User: What surface of serine acetyltransferase does this minibinder cover?

Target sequence: MLQWYWLLYRFVETVTGISLPKAAAIGAGLRIWHFGGIFIHPAVVMGRNCTLRQGVTLGDKGDGGAAPVVGDNVDFGSCAHVIGPVHIGSNVKVGALTIVLSNVPEGASVVGNPGRVVRQSPVH

Starting binder: GPDYYISIDKDPERIVAEVKEEGVEPIVFEFNPDKESDEQLIKKILDFFKKVLKGDYSPEKKIYAIFAALSVFELAN

Predicted structure:
Amino acid sequence: MLQWYWLLYRFVETVTGISLPKAAAIGAGLRIWHFGGIFIHPAVVMGRNCTLRQGVTLGDKGDGGAAPVVGDNVDFGSCAHVIGPVHIGSNVKVGALTIVLSNVPEGASVVGNPGRVVRQSPVH
Amino acid sequence: GPDYYISIDKDPERIVAEVKEEGVEPIVFEFNPDKESDEQLIKKILDFFKKVLKGDYSPEKKIYAIFAALSVFELAN
Repeated sequence: MLQWYWLLYRFVETVTGISLPKAAAIGAGLRIWHFGGIFIHPAVVMGRNCTLRQGVTLGDKGDGGAAPVVGDNVDFGSCAHVIGPVHIGSNVKVGALTIVLSNVPEGASVVGNPGRVVRQSPVH
Repeated sequence: GPDYYISIDKDPERIVAEVKEEGVEPIVFEFNPDKESDEQLIKKILDFFKKVLKGDYSPEKKIYAIFAALSVFELAN
């Protein structure tokens, strides 16, 4: 095993500004539009076709509790934060700079600090 | 300028990252952890970087291509 492998790993983490751990369960079709400051907790579960932008954090509350669980086709605006044992439904849009601390129902758009639902797609 | 994004597919048999731009063939980087070693991944990344840097791409697109390969490396480790 090459000793420079560890140096490359450290360099990659520093240069990309992306913490996307192997342990996180992420579905197919993940899209990353911009770089820098993306941090995904290893216990995160994320469905298919999600979108990340710079500054997005999906993390626990720092107490060793559960991490976010995210459905399919969730669109995270830049610098959005989802903190704690939060369930994000499928087809949710999280606004830029939004701090999500509570569950978000499927199809909702959520904005603000703390995040509040401002629109929800009709249920059919 | 054109908007780029990285599309990543991770499944048990392969990790594929693509740099996508509307109306253009994507730049693709793929790693199969069941068939390729970590040493092969590193070589594959370096060879890919050489091709990307020599390619006729904008500086921004080259950066996206480099990060696509690095994202695959991160997911593999």

Expert: The site spans one face of a helix, a short strand and the loops adjoining them. All structures here are models of the two proteins together, so every binding outcome is computed rather than measured. Each trial is compared with the baseline, the best design up to that point.

User: In which direction does S7E, in the binder's first strand, push binding?

Expert: The starting binder cannot be placed reliably on the target, so the contacts of S7 are unknown. Predicted binding moves upward, and S7E enters the baseline. The glutamate rests against target G29 and forms a salt bridge with target R31, which probably helps position the strand.

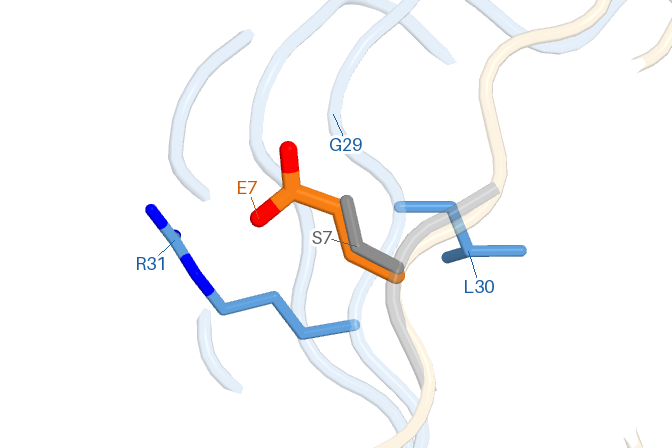
S7E beside target G29, L30 and R31, with the old side chain in gray, the new one in orange and target residues in blue. In every panel, a dashed line is a polar contact in that particular model; some don't hold up in repeat predictions, and the text doesn't count them.

User: Binder E74, in the second helix, lies against target Y9 and E13. Is E74Q worth it?

Expert: Probably, yes. A gain in binding is predicted, and the mutation is kept. Q74 touches target Y9 and V12 and hydrogen bonds to the backbone of I18. The amide likely helps by removing the repulsion from E13 while supplying a hydrogen bond donor.

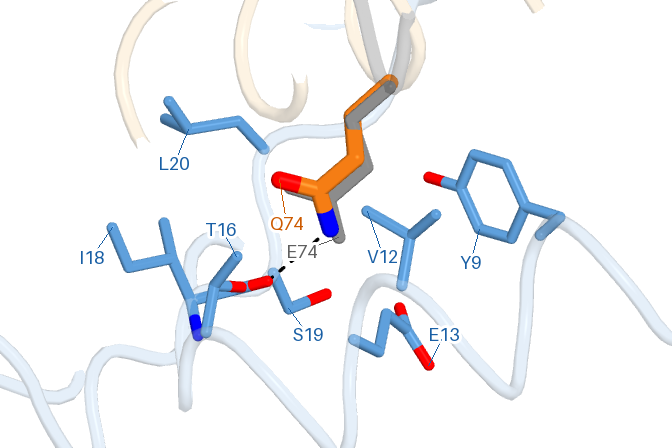
E74Q with target Y9, V12, E13 and I18.

User: Binder F73, next door, sits on target L8 and V12. What's the effect of F73V?

Expert: Negative, and strongly so in the prediction. F73 stays. Valine makes no lasting contact with the target, and seems too short to reach the hydrophobic helix face that the ring covers.

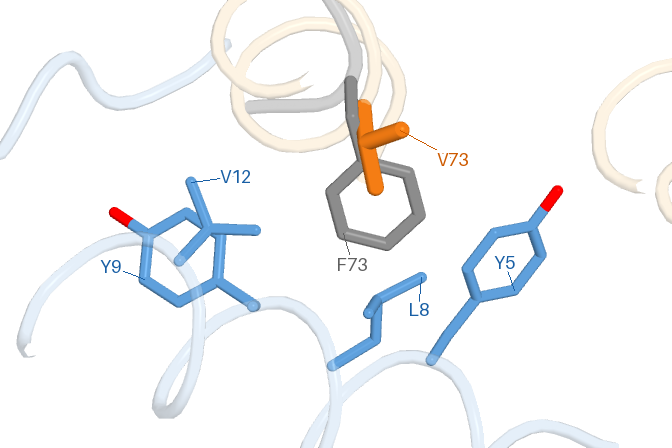
F73V with target Y5, L8, Y9 and V12.

User: How does D38Q/I63R look? D38, in the binder's first helix, touches target Y5, while I63, in the second, has no consistent partner.

Expert: Promising: modelled binding improves, and both mutations carry forward. Q38 still touches target Y5 and adds a hydrogen bond to it through its own backbone. R63 finds no consistent partner in this model either. Because they change together, neither can be given the credit.

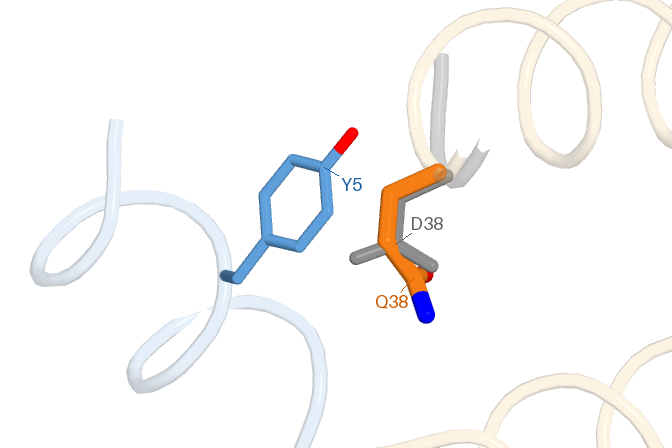
D38Q with target Y5.

User: Binder Y4, in a loop, only grazes target W33. Which way does Y4V push binding?

Expert: Downward, by prediction, so Y4 remains. Valine also grazes W33, which leaves the local contacts with little to explain. Elsewhere, binder Q38 loses its hydrogen bond to target Y5, hinting at an indirect effect on how the binder sits.

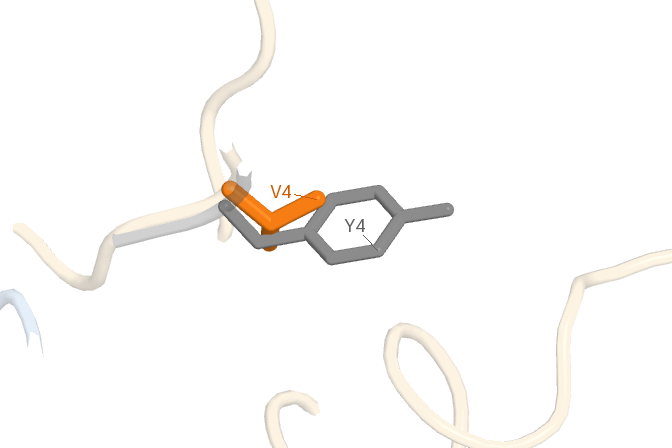
Y4V, with no target residue near enough to draw.

User: I'm thinking about F67N in the binder's second helix, where the ring meets target V15, T16 and F35. Worth it?

Expert: Probably, yes. Binding is predicted to rise, and N67 joins the baseline. It keeps T16 and F35 but lets go of V15, while binder Q74 gains a hydrogen bond to target T16. A smaller, polar side chain may suit the space beside that threonine better than a bulky ring.

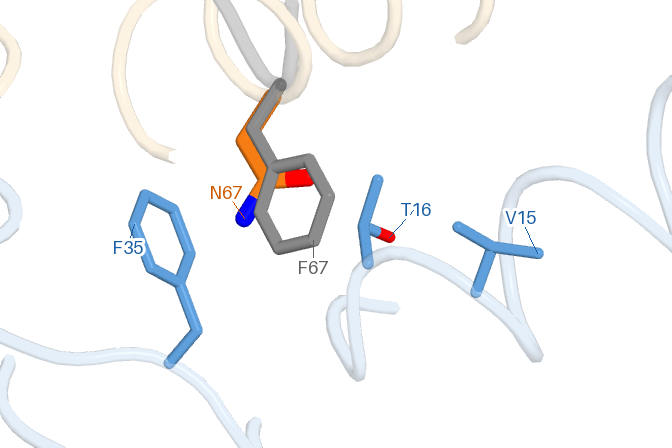
F67N with target V15, T16 and F35.

User: Binder I42, in the first helix, brushes target Y5 and L8. What does I42P do to binding?

Expert: Weakens it, in the model, so I42 stays. Proline sits more closely on both residues, but hydrogen bonds vanish between binder K10 and the target K22 backbone, and between binder Q74 and target T16. Proline lacks the backbone NH that a helix uses, so it may distort this one and shift distant contacts.

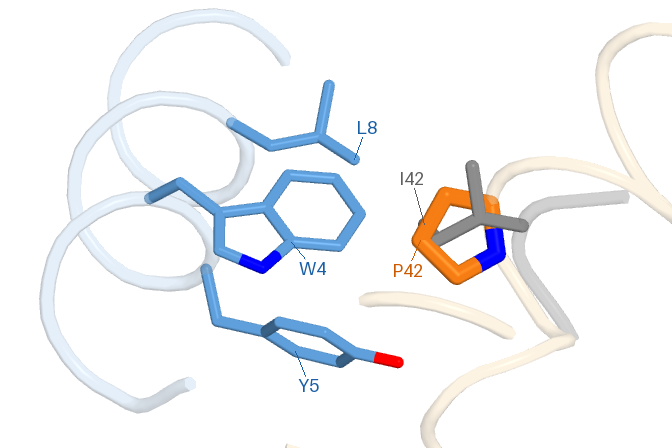
I42P with target W4, Y5 and L8.

User: Binder R63 now makes glancing contact with target F35. How does R63K look?

Expert: Unremarkable, with predicted binding about unchanged. The baseline keeps R63. Lysine preserves the positive charge but has no stable target contact, suggesting that the light touch on F35 adds little here.

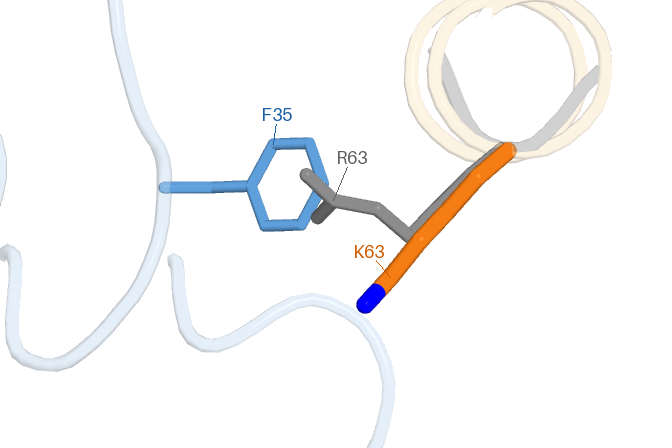
R63K with target F35.

User: Binder N67 lies against target T16 and F35. In which direction does N67T push binding?

Expert: Upward, the model predicts, and T67 is carried forward. It touches the same residues, while binder R63 settles against F35 and binder Q74 loses its hydrogen bond to T16, so that bond appears dispensable. Threonine stays small and polar, and its methyl group may fit against F35 better than an amide does.

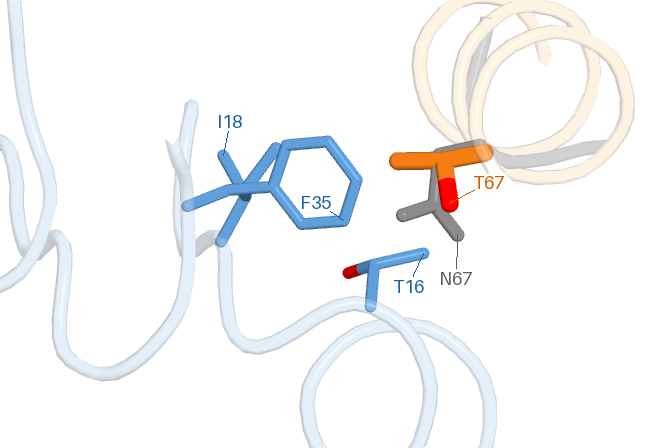
N67T with target T16, I18 and F35.

User: L75, in the binder's second helix, rests on target L20. Is L75W worth making?

Expert: Probably not; binding is predicted to fall sharply, and L75 stays. Tryptophan reaches target L20, K22 and I26 and hydrogen bonds to the P21 backbone. Binder I8, D9 and Y64 gain contacts with target L30, A28 and W33, respectively, but I8 loses its backbone pairing with target G29. The large ring may wedge the strands out of alignment, at a cost the added contacts cannot repay.

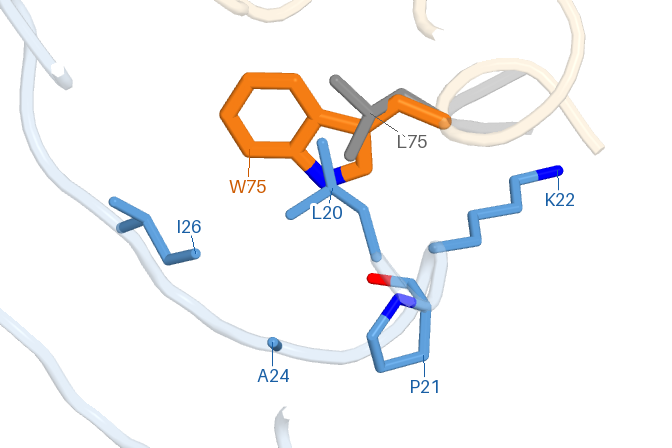
L75W with target L20, P21, K22 and I26.

User: The binder's terminal N77 touches target Y9. What's the effect of N77Q?

Expert: Neutral, as computed, so N77 is retained. The longer amide reaches target Y5 as well as Y9, and binder K10 gains contact with target K22 and a hydrogen bond to the A24 backbone. These additions may be too peripheral to matter.

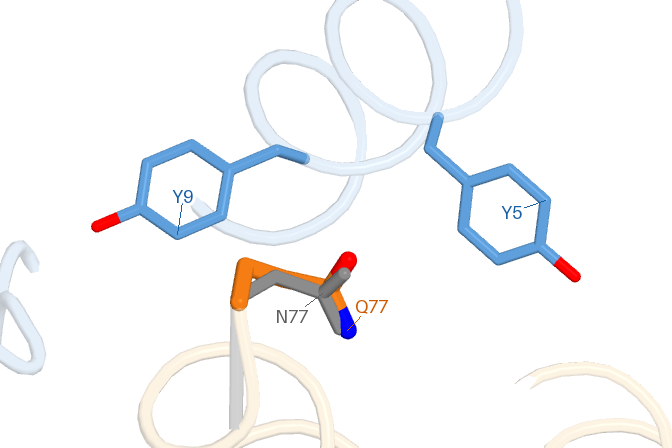
N77Q with target Y5 and Y9.

User: D9, in the binder's first strand, hydrogen bonds to the backbone of target G29. How does D9N look?

Expert: Unremarkable: expected binding is about the same, and D9 stays. Asparagine keeps that bond, and binder I8 picks up contact with target L30. The negative charge therefore seems unnecessary.

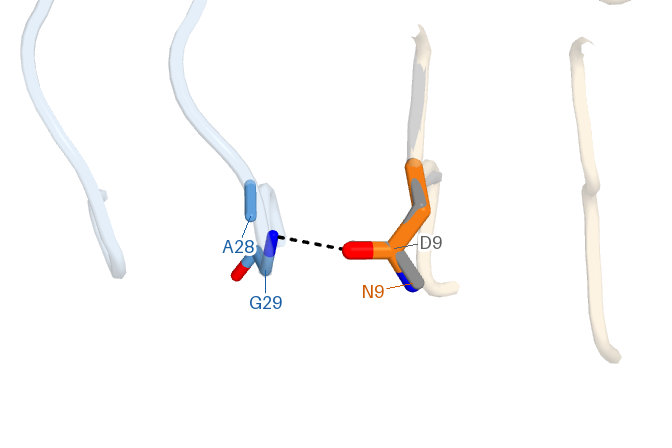
D9N with target A28 and G29.

User: Binder Q74 now touches target Y9 and hydrogen bonds to the backbones of I18 and L20. Which way does Q74F push binding?

Expert: Steeply downward in the prediction, so Q74 remains. The ring lies against target Y9, V12 and E13 but cannot make those hydrogen bonds. Binder F73 loses target Y5 and Y9, and binder N77 loses Y9, although binder P2 gains target H34. The likely cost is a lost polar anchor along with displaced neighbors.

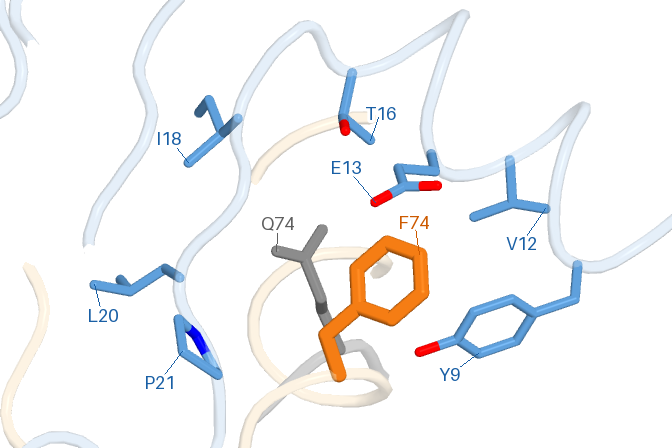
Q74F with target Y9, V12, E13, I18 and L20.

User: What about Q74N, shortening the glutamine that reaches target Y9, I18 and L20? Worth it?

Expert: Not for binding; no real change is expected, and the baseline keeps Q74. Asparagine touches target Y9 and V12 and hydrogen bonds to the Y9 backbone instead. Binder F73 loses target Y9 and V12, binder N77 trades target Y9 for M1, and binder I42 gains target Y5. Either neutral amide seems adequate, perhaps because both can donate a hydrogen bond to the target backbone.

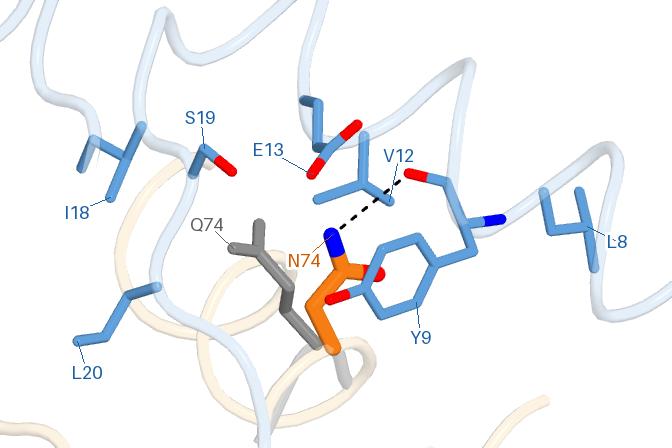
Q74N with target Y9, V12, I18 and L20.

User: Binder Y5, in the first strand, lies across target R31 and W33. What's the effect of Y5Q?

Expert: Negative, according to the prediction, so the tyrosine stays. Glutamine touches both residues and adds a hydrogen bond to W33, which binder P2 now contacts too. A broad aromatic ring probably suits the flat faces of arginine and tryptophan better than a flexible amide.

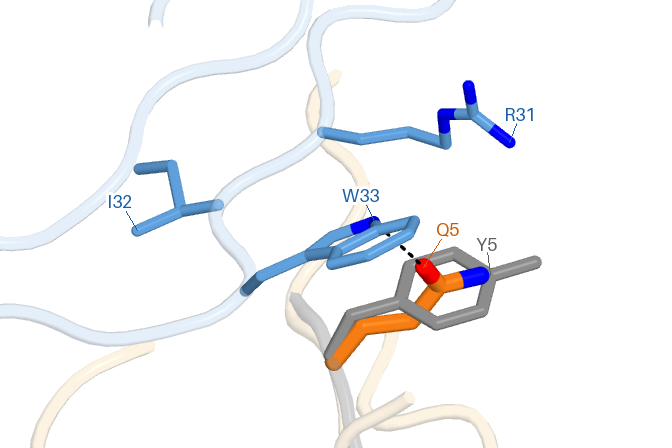
Y5Q with target R31, I32 and W33.

User: Returning to binder L75 and its contact with target L20, how does L75F look?

Expert: Poor; modelled binding deteriorates, and leucine is kept. Phenylalanine touches target L20, P21 and I26. As with tryptophan, wider contact brings no benefit, and the heavier penalty for the larger ring suggests that room is limited.

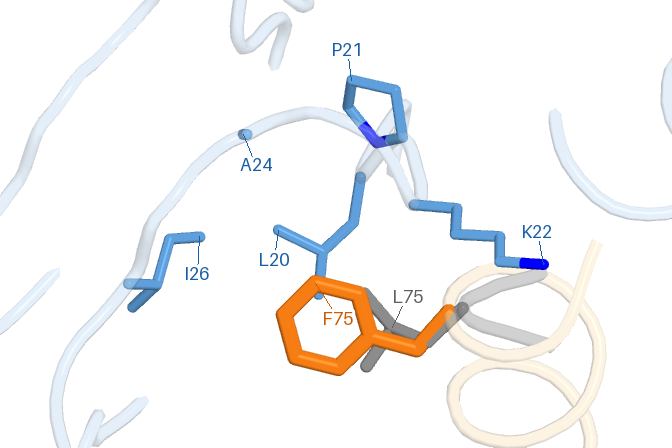
L75F with target L20, P21 and I26.

User: Binder D3, in a loop, just skims target W33. In which direction does D3G push binding?

Expert: Nowhere; predicted binding stays about level, and D3 remains. Glycine skims W33 too. Binder P2 gains contact with target H34, while binder Y64 gives up its hydrogen bond to H34 and leans on W33. The side chain at position 3 appears to matter little.

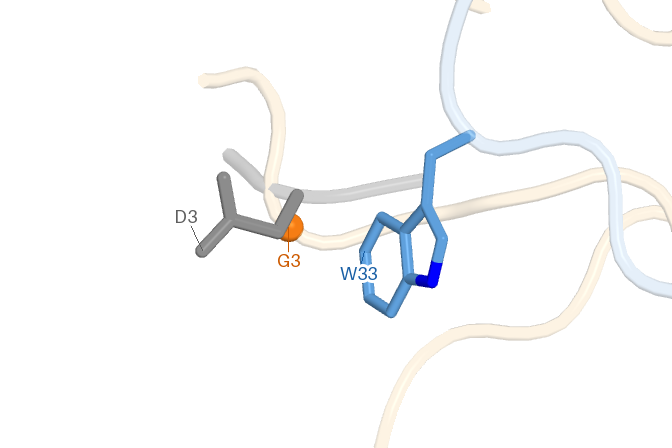
D3G with target W33.

User: Which design ranks highest overall?

Expert: The one carrying S7E/D38Q/I63R/F67T/E74Q. Its predicted binding is far better than that of the start, and its interface is modelled with confidence.

Its sequence: GPDYYIEIDKDPERIVAEVKEEGVEPIVFEFNPDKESQEQLIKKILDFFKKVLKGDYSPEKKRYAITAALSVFQLAN

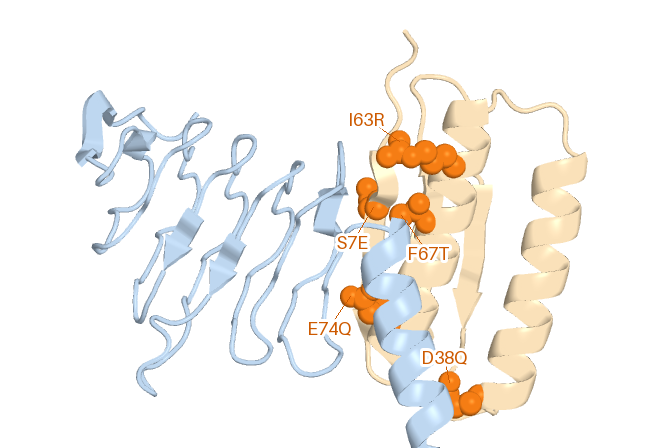
The whole final complex, with the target in pale blue, the binder in pale orange and the side chains that differ from the start as orange spheres.

User: So what does this target want from a binder?

Expert: The predictions favor a binder strand paired with the target's, with backbone hydrogen bonds from binder I6 to target I32 and from binder I8 to target G29 and L30. Along that strand, they favor an aromatic ring at position 5, against target R31 and W33, and glutamate at 7, although its salt bridge is absent from the final model.

On the binder's second helix, they favor a small residue such as threonine at 67 beside target T16 and F35, phenylalanine at 73 across the target helix, a neutral amide at 74 to bond with the target backbone, and leucine at 75 on target L20. Binder Y64 meets target W33, H34 and F35, and binder L70 meets target V12 and T16, but no trial varies them.

They disfavor a negative charge or a ring at 74, aromatic bulk at 75, valine in place of the rings at 4 and 73, and proline at 42. Extra contacts alone are no assurance of better predicted binding.